Residue swaps in a nanobody against a pyrroline-5-carboxylate reductase domain protein

The starting design was a 116-residue nanobody (VHH) modelled against an Enterobacterales protein containing a pyrroline-5-carboxylate reductase catalytic N-terminal domain.

Target: MKRTGILGLDALTEALVRDLFLADPDAQVFLSPGTGERAQRLSQEFPCWTLEDPQALVDEVDVLIISSDAASRPELYDRVQLRRALNLVSLVPEVSSQALRKCFRQAE

Starting design: QLQLVESGGGLVQAGGSLRLSCTASGSVLSEGWFRQGPGKEREFVAYIFVLSGSTYYADSVKGRFTISRDNAKNTLYLQMNSLKSEDTAVYYCAALVLGDLLYEVWGKGTRVTVSS

The predicted pose of the binder on its target:
Amino acid sequence: MKRTGILGLDALTEALVRDLFLADPDAQVFLSPGTGERAQRLSQEFPCWTLEDPQALVDEVDVLIISSDAASRPELYDRVQLRRALNLVSLVPEVSSQALRKCFRQAE
Amino acid sequence: QLQLVESGGGLVQAGGSLRLSCTASGSVLSEGWFRQGPGKEREFVAYIFVLSGSTYYADSVKGRFTISRDNAKNTLYLQMNSLKSEDTAVYYCAALVLGDLLYEVWGKGTRVTVSS
Repeated sequence: MKRTGILGLDALTEALVRDLFLADPDAQVFLSPGTGERAQRLSQEFPCWTLEDPQALVDEVDVLIISSDAASRPELYDRVQLRRALNLVSLVPEVSSQALRKCFRQAE
Repeated sequence: QLQLVESGGGLVQAGGSLRLSCTASGSVLSEGWFRQGPGKEREFVAYIFVLSGSTYYADSVKGRFTISRDNAKNTLYLQMNSLKSEDTAVYYCAALVLGDLLYEVWGKGTRVTVSS
């Protein structure tokens, strides 16, 4: 099973994590940030890993899901580099995942 | 190669009702409706998680729109009641599919026009 990263937790991404574990109890899920009520709640209920550094999350996972709240923060795009092999999945309604990917700095 | 096909769009008078359908060619983890009005950015409308049955709505449509699914037909519905001119948009179905990796799929959209 490939590793799934959740960058930013809101009602939708929390619900997604719950359905991932319902579909596959052996799901490998990594959350960032690890602080906050939703992240703590999920970590108590499921065997999630938490990572405070968004770049550490990106480096750890094969697929990255970004919440609308996280994607709206302009500093994210300066702090984080995406590698070409990373599969980006977006729940941000205003942009496609392909367009969102172009907002990030490319890793060398 | 999962495909999503929307249908049910059309012209309707304000205050009227319309039901949109979206048929998936295979199993999905979650799916929902998004819309793009003239000159506007695409926005979230409603979402459903298939296994838990949990549903989520944008504030602008709560109480008027209902998302539902017929799991046997792999078909997603959006029941739209009390339609307003601001509901005029192209409505898109989108899904998350759990394959070897999670991936997203988008339909081509169906147009809804609400006349005053």

All structures and outcomes here come from prediction, and no affinity was measured. Numbering runs sequentially along each chain and follows no antibody scheme.

Binder L29 in CDR1, with F49, L51 and Y56 in and around CDR2, covered a helical stretch of the target from A11 to A23, where binder L51 and S52 hydrogen-bonded to target D19. CDR3 reached the target's strands: its L101 lay against target K2 and V63, its L102 backbone bonded to target N87, and its E104 bonded to target S97 beyond them. Framework residues F34 and R42 met target P93. Each trial was built on, and compared with, the best design so far, called the parent.

Trial 1, L96V/L101M, was predicted to boost binding. In CDR3, the longer, flexible methionine kept target K2 and V63 and also reached D62 and N87. Valine only grazed target L16 and V89, where leucine had rested on L16 and L91, and binder L98 gained contact with target L20. Methionine's reach may explain the gain, though neither swap was tested alone. Both were carried forward.

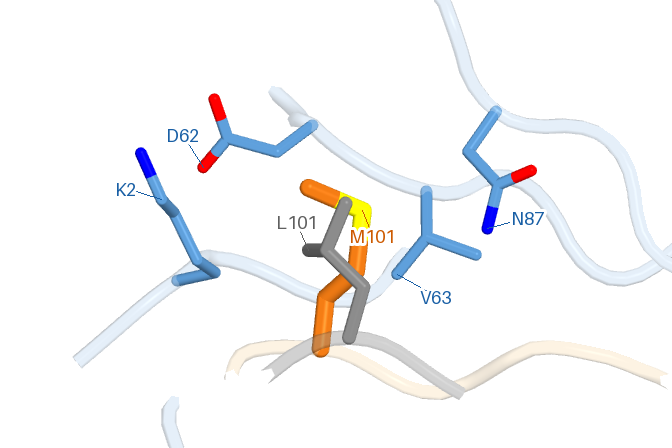
L101M beside target K2, D62, V63 and N87, with the old side chain gray, the new one orange and target residues blue. The close-ups each come from a single predicted structure, whose polar contacts are dashed; only those that persist from model to model count as bonds in the text.

Trial 2 introduced L98Y/M101H, which was predicted to diminish binding. Tyrosine stayed on target L20 and added a hydrogen bond to D24, but histidine gave up target D62 and N87. Binder E104 also lost a bond to the backbone of target S90. These losses apparently outweighed the new polar contact.

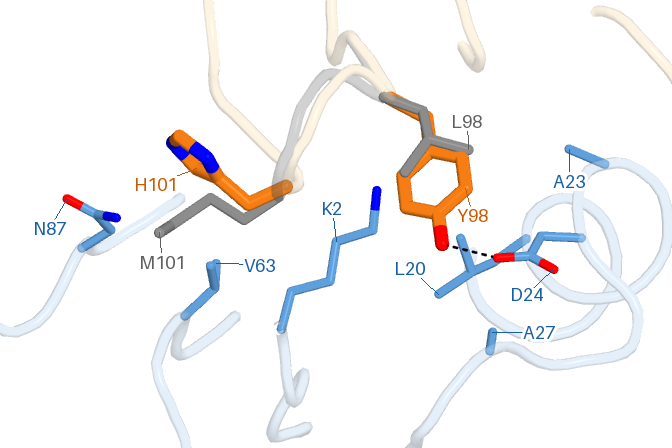
L98Y and M101H with target K2, L20, D24, V63 and N87.

In trial 3, G99L/D100E was predicted to boost binding and became the parent. The swapped residues' contacts did not explain this, since position 99 had no lasting partner before or after, and either acid at 100 merely brushed target K2. Elsewhere, binder V96, Y103 and W106 settled against target V89, N87 and S96, respectively, while binder Y56 left target A15. The pair may have adjusted how CDR3 sat.

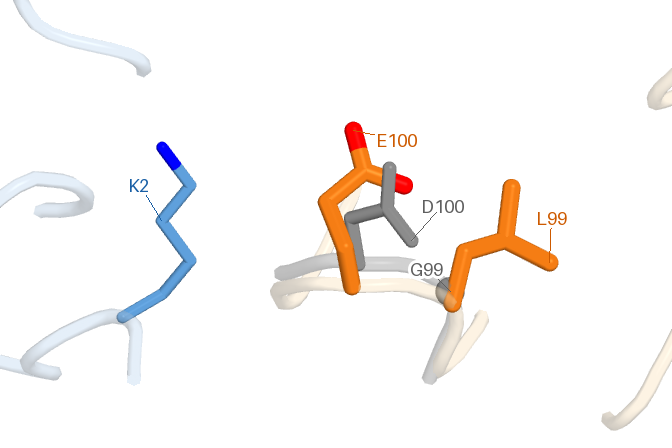
G99L and D100E shown with target K2.

Y56W/L102M, in trial 4, was predicted to diminish binding sharply. Tryptophan spread from target L12 onto A11 and A15, and methionine added target V63 and V89 to leucine's contacts. However, binder V96, L98 and M101 lost target V89, L20 and D62, respectively. Wider contact at the swapped sites may have come at the expense of the fit along CDR3.

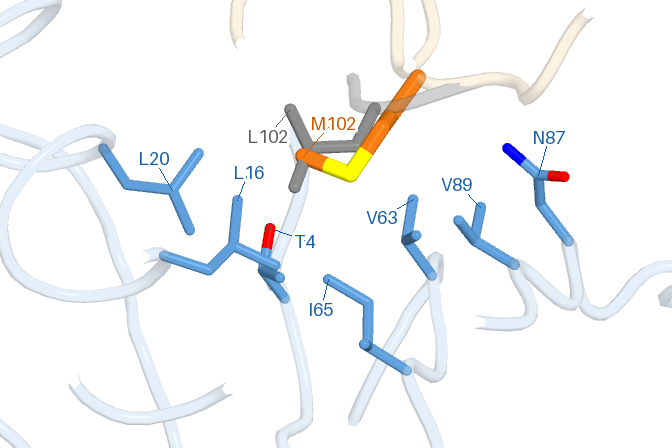
L102M among target L20, V63, I65, N87 and V89.

Trial 5 tested F49W/L98F and was predicted to diminish binding greatly. In the parent, F49 sat among target L12, A15, L16 and D19, and L98 touched target L20. The variant could not be placed reliably, so its contacts are unknown. Larger rings may have crowded the helix, even though both swaps remained hydrophobic.

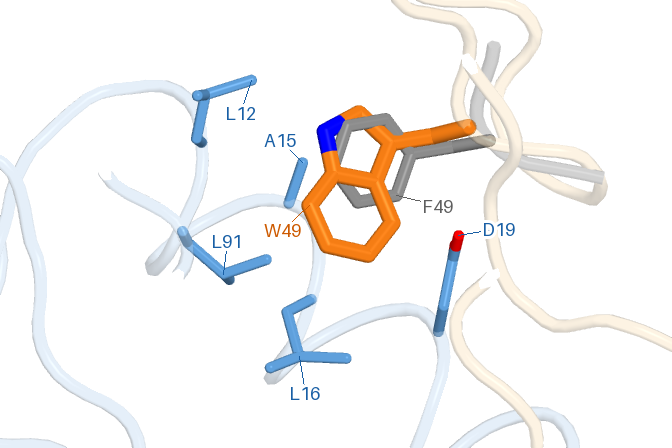
F49W with target L12, A15, L16 and D19.

For trial 6, L29G/L51V was predicted to diminish binding by a wide margin. Binder L29 had covered target L16, D19 and L20, while binder L51 had covered target D19, L22 and A23. No dependable model of the complex emerged, but shortening both leucines plausibly removed nonpolar surface needed against the helix.

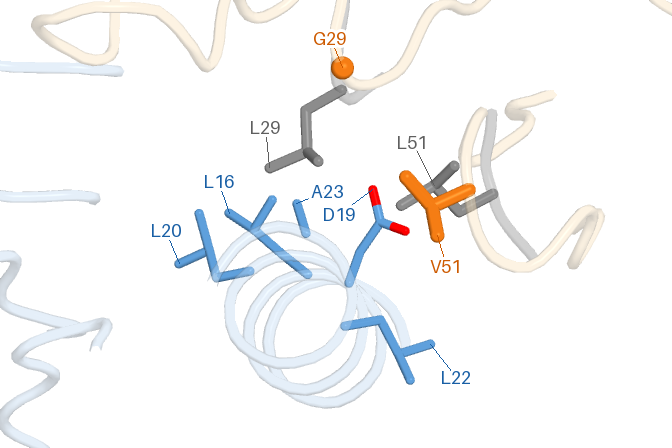
L29G and L51V with target L16, D19, L20, L22 and A23.

Trial 7, L29I/E104D, was predicted to diminish binding strongly. Isoleucine retained target D19 and L20 but lost L16. Aspartate kept a hydrogen bond to target S97, yet lacked glutamate's bonds to the backbone of S90 and S97, and other CDR3 contacts fell away. Both swaps preserved chemical class, which suggests that shape or length mattered.

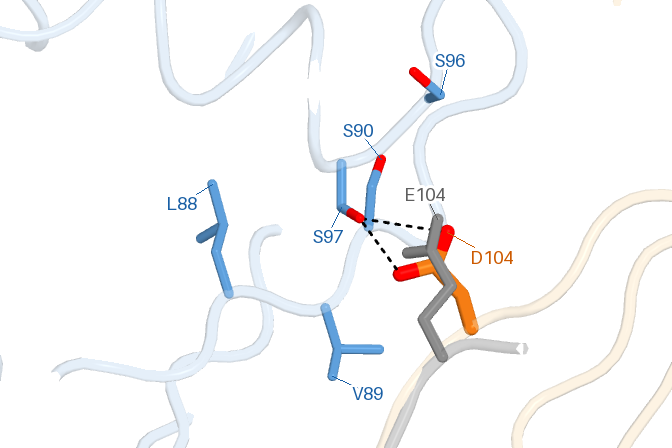
E104D near target V89, S90 and S97.

With L102V/Y103D, trial 8 was predicted to diminish binding substantially. Valine preserved leucine's contacts and added target V63, while aspartate replaced tyrosine's packing against target N87 with a hydrogen bond. Next door, binder E104 lost its packing and backbone bond at target S97, and binder V96 shifted from target V89 to L16. The cost may have arisen through these neighbours.

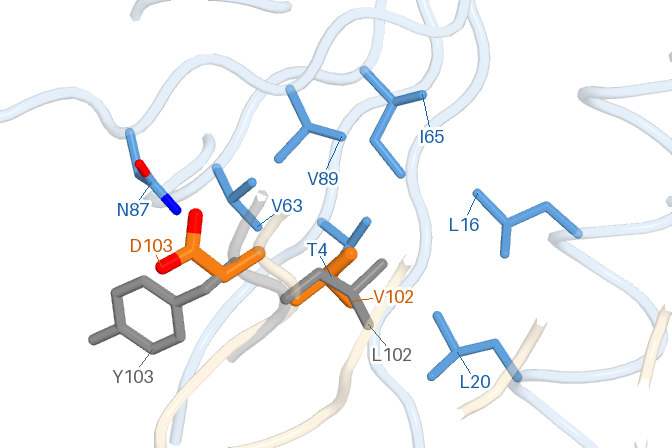
L102V and Y103D with target L20, V63, I65 and N87.

Trial 9 made the swaps L51R/L102Y, predicted to diminish binding severely. The parent's L51 had lain against target D19, L22 and A23, and its L102 against target L20 and I65. The new binding arrangement was uncertain. A charge on the first, partly nonpolar patch or a bulky ring in the second could have been responsible.

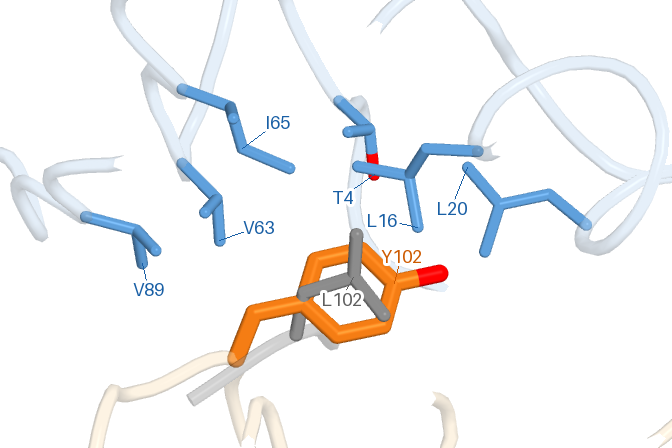
L102Y among target L16, L20, V63 and I65.

In trial 10, L29F/E104M was predicted to diminish binding. Phenylalanine met the same target residues as leucine, L16, D19 and L20. Methionine stayed against target V89 but, lacking a carboxylate, made none of glutamate's hydrogen bonds to S90 and S97. That loss is the more visible explanation, although the pairing left it unproven.

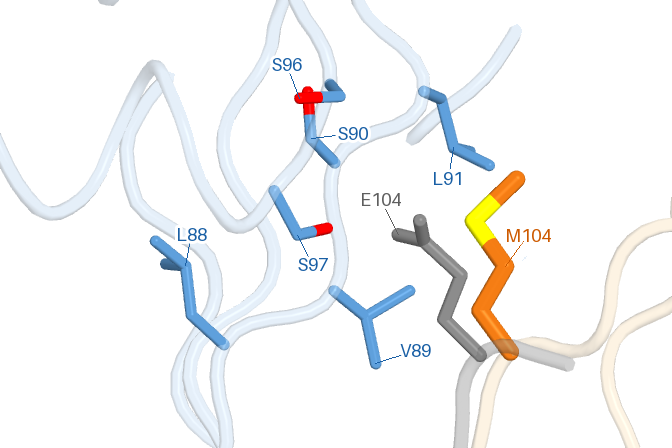
E104M beside target V89, S90, S96 and S97.

Trial 11, L29R/E100R, was predicted to diminish binding greatly. Binder L29 had touched target L16, D19 and L20, and binder E100 had skimmed target K2. The variant had no trustworthy placement. Arginine at 29 would bring charge to the target's leucines, while arginine at 100 could repel its lysine.

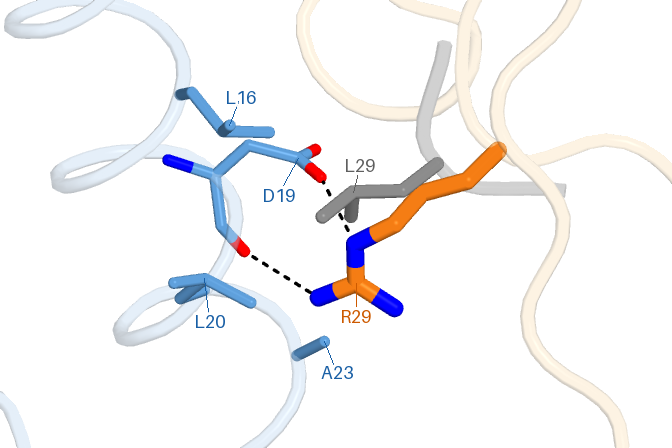
L29R with target L16, D19, L20 and A23.

M101E/E104D followed in trial 12 and was predicted to diminish binding sharply. Glutamate at 101 lost target K2, D62 and V63 and only grazed N87, perhaps because an acid is unwelcome beside D62. Aspartate at 104 still hydrogen-bonded to target S90 and S97, but lost the S97 backbone bond and the packing against V89 and S97.

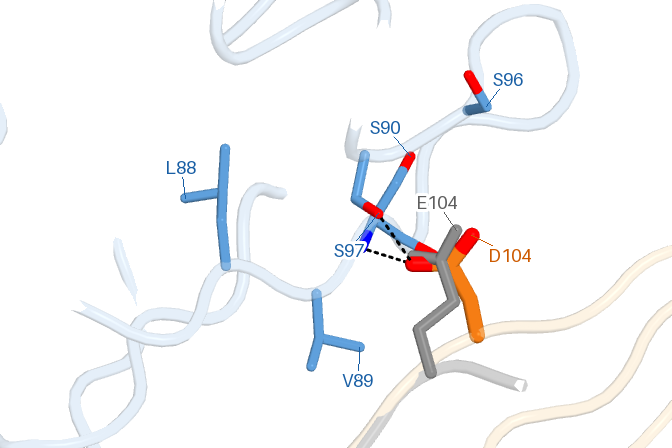
E104D alongside target L88, V89, S90 and S97.

Trial 13 introduced S52R/Y56V, which was predicted to diminish binding strongly. Arginine touched target R18, D19 and L22, but gave up serine's backbone bond to D19 and placed its positive charge near that of R18. Valine scarcely reached target L12, on which tyrosine had rested. Repulsion and a looser hold on the helix may both have contributed.

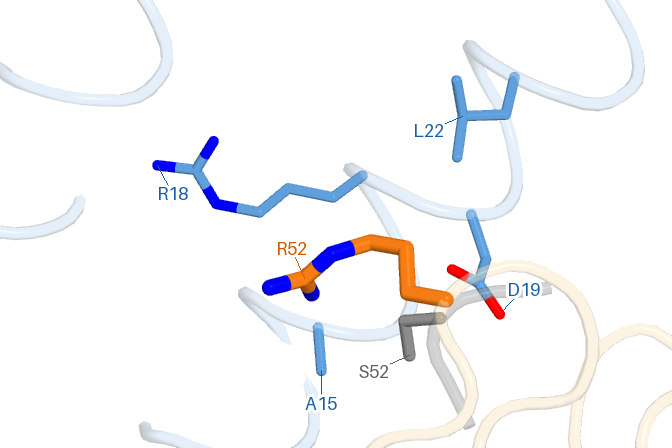
S52R near target R18, D19 and L22.

In trial 14, M101G/E104Q was predicted to diminish binding substantially. Glycine reduced methionine's broad contact to a faint touch on target K2. Glutamine kept target V89 and the S90 backbone bond but lost S97, suggesting that a neutral amide of similar length did not fully replace the carboxylate.

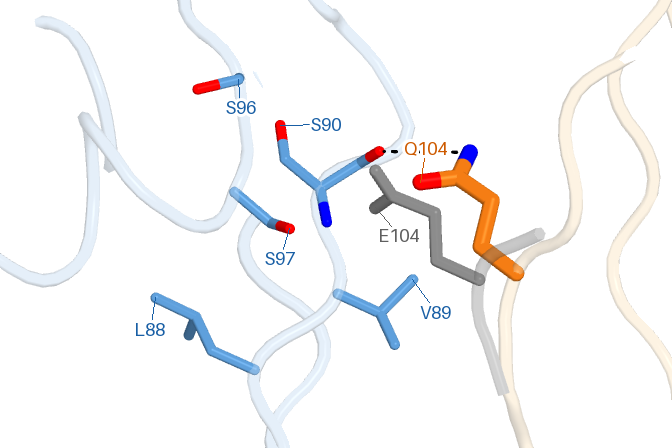
E104Q with target V89, S90 and S97.

Trial 15 altered CDR1 with L29Y/S30G and was predicted to diminish binding severely. The parent's L29 had lain on the helix, with its S30 lightly touching target L16. The modelled complex was too uncertain to interpret. Tyrosine may have fitted poorly, or glycine may have made the loop too flexible.

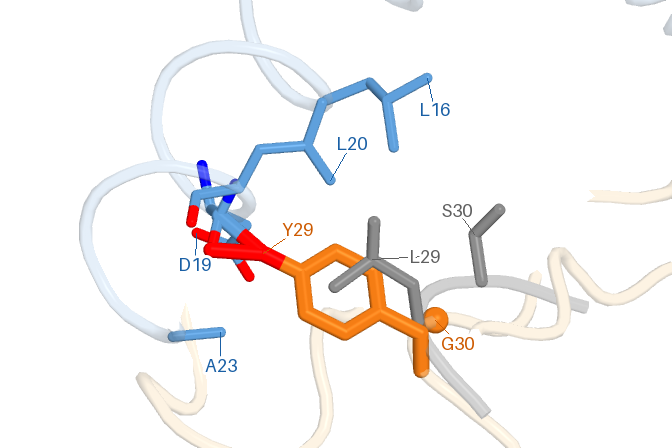
L29Y and S30G with target L16, D19 and L20.

Trial 16, S54L/V97I, was predicted to boost binding. Leucine at 54 brushed target A15, where serine had no lasting contact, and neither residue at 97 engaged the target steadily. So small a change in contact left the gain largely unexplained. Both swaps passed into the parent.

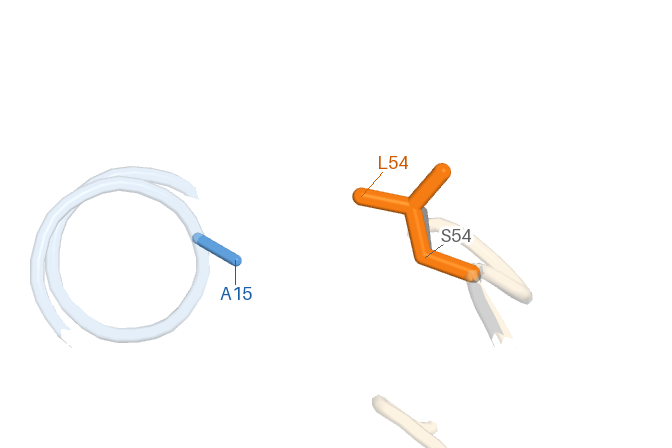
S54L shown with target A15.

L29K/L102Y, in trial 17, was predicted to diminish binding greatly. Both binder leucines had rested on target L20, with position 29 also meeting L16 and position 102 meeting I65. No reliable arrangement was found, as with the earlier variants carrying a charge at 29 or tyrosine at 102. Either could have disrupted this nonpolar patch.

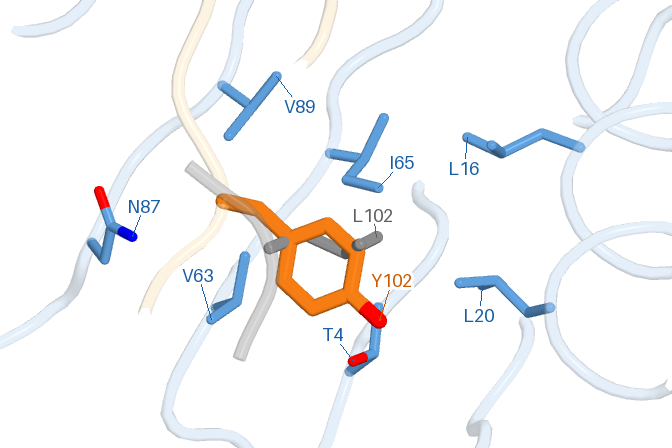
L102Y with target L20, V63, I65 and N87.

Trial 18 tested S52Y/E100W, predicted to diminish binding by a wide margin. In the parent, S52 bonded to target D19 through both backbone and side chain, and E100 lay against target K2. The variant's position remained unresolved. Large rings may have displaced a compact polar contact and removed a favorable charge pairing.

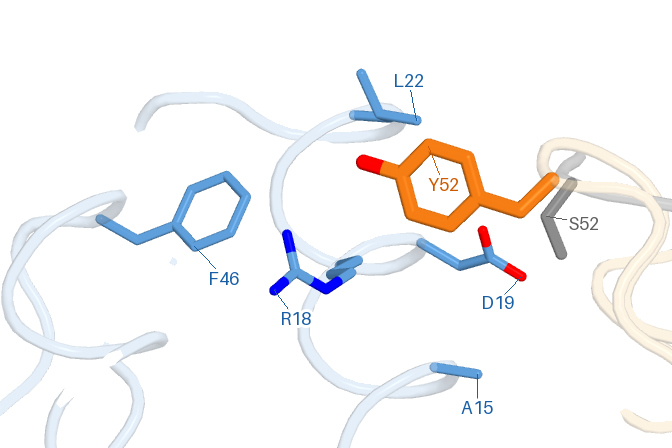
S52Y near target A15, R18, D19 and L22.

In trial 19, L29S/E104D was predicted to diminish binding sharply. The model gave no credible new contacts. Serine would offer little to target L16 and L20, which leucine had covered, and aspartate had earlier reproduced only part of glutamate's bonding to target S90 and S97. Both regions may have weakened together.

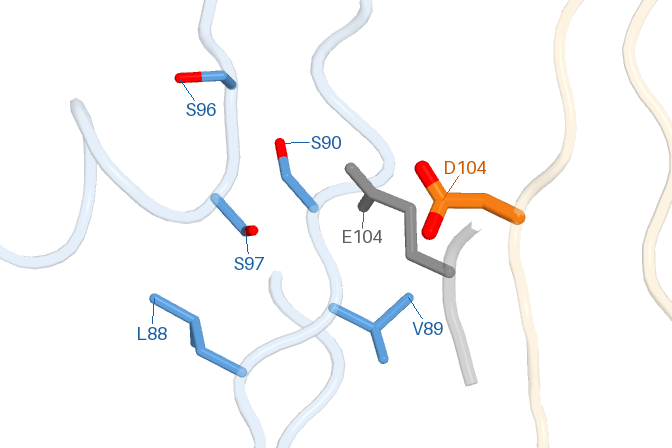
E104D with target V89, S90, S96 and S97.

The best design came from trial 16 and carried S54L/L96V/V97I/G99L/D100E/L101M. Together, these swaps were predicted to boost binding greatly over the start, and the interface was modelled with confidence.

Final design: QLQLVESGGGLVQAGGSLRLSCTASGSVLSEGWFRQGPGKEREFVAYIFVLSGLTYYADSVKGRFTISRDNAKNTLYLQMNSLKSEDTAVYYCAAVILLEMLYEVWGKGTRVTVSS

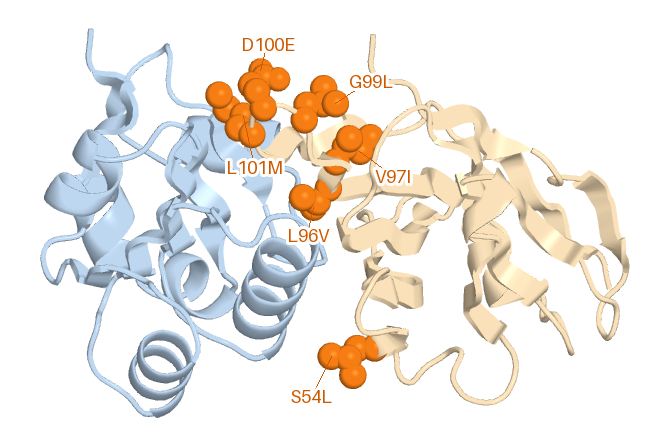
The whole final complex, with the target pale blue, the binder pale orange and side chains that differ from the start as orange spheres.

Against this target, the predictions favored a binder that covers the helix with well-fitted hydrophobic side chains: leucine at 29, phenylalanine at 49, leucine at 51 and tyrosine at 56. A small serine at 52, together with the backbone of 51, held target D19. Along the strands, they favored flexible methionine at 101, leucine at 102 against target L20 and I65, tyrosine at 103 beside target N87, and glutamate at 104, with the length and carboxylate to engage target S90 and S97. An acid at 100 appeared to suit target K2, while binder F34 and F44 covered target P93.

The predicted gains came from modest reshaping of CDR3 and from positions with little direct contact. Because every swap came in a pair, preferences at single positions remain inferences. With that limit, the predictions argued against charged, very small or aromatic replacements for the leucines at the interface, extra bulk at 49 or 52, like charges beside target R18, K2 or D62, and any shortening or neutralizing of binder E104.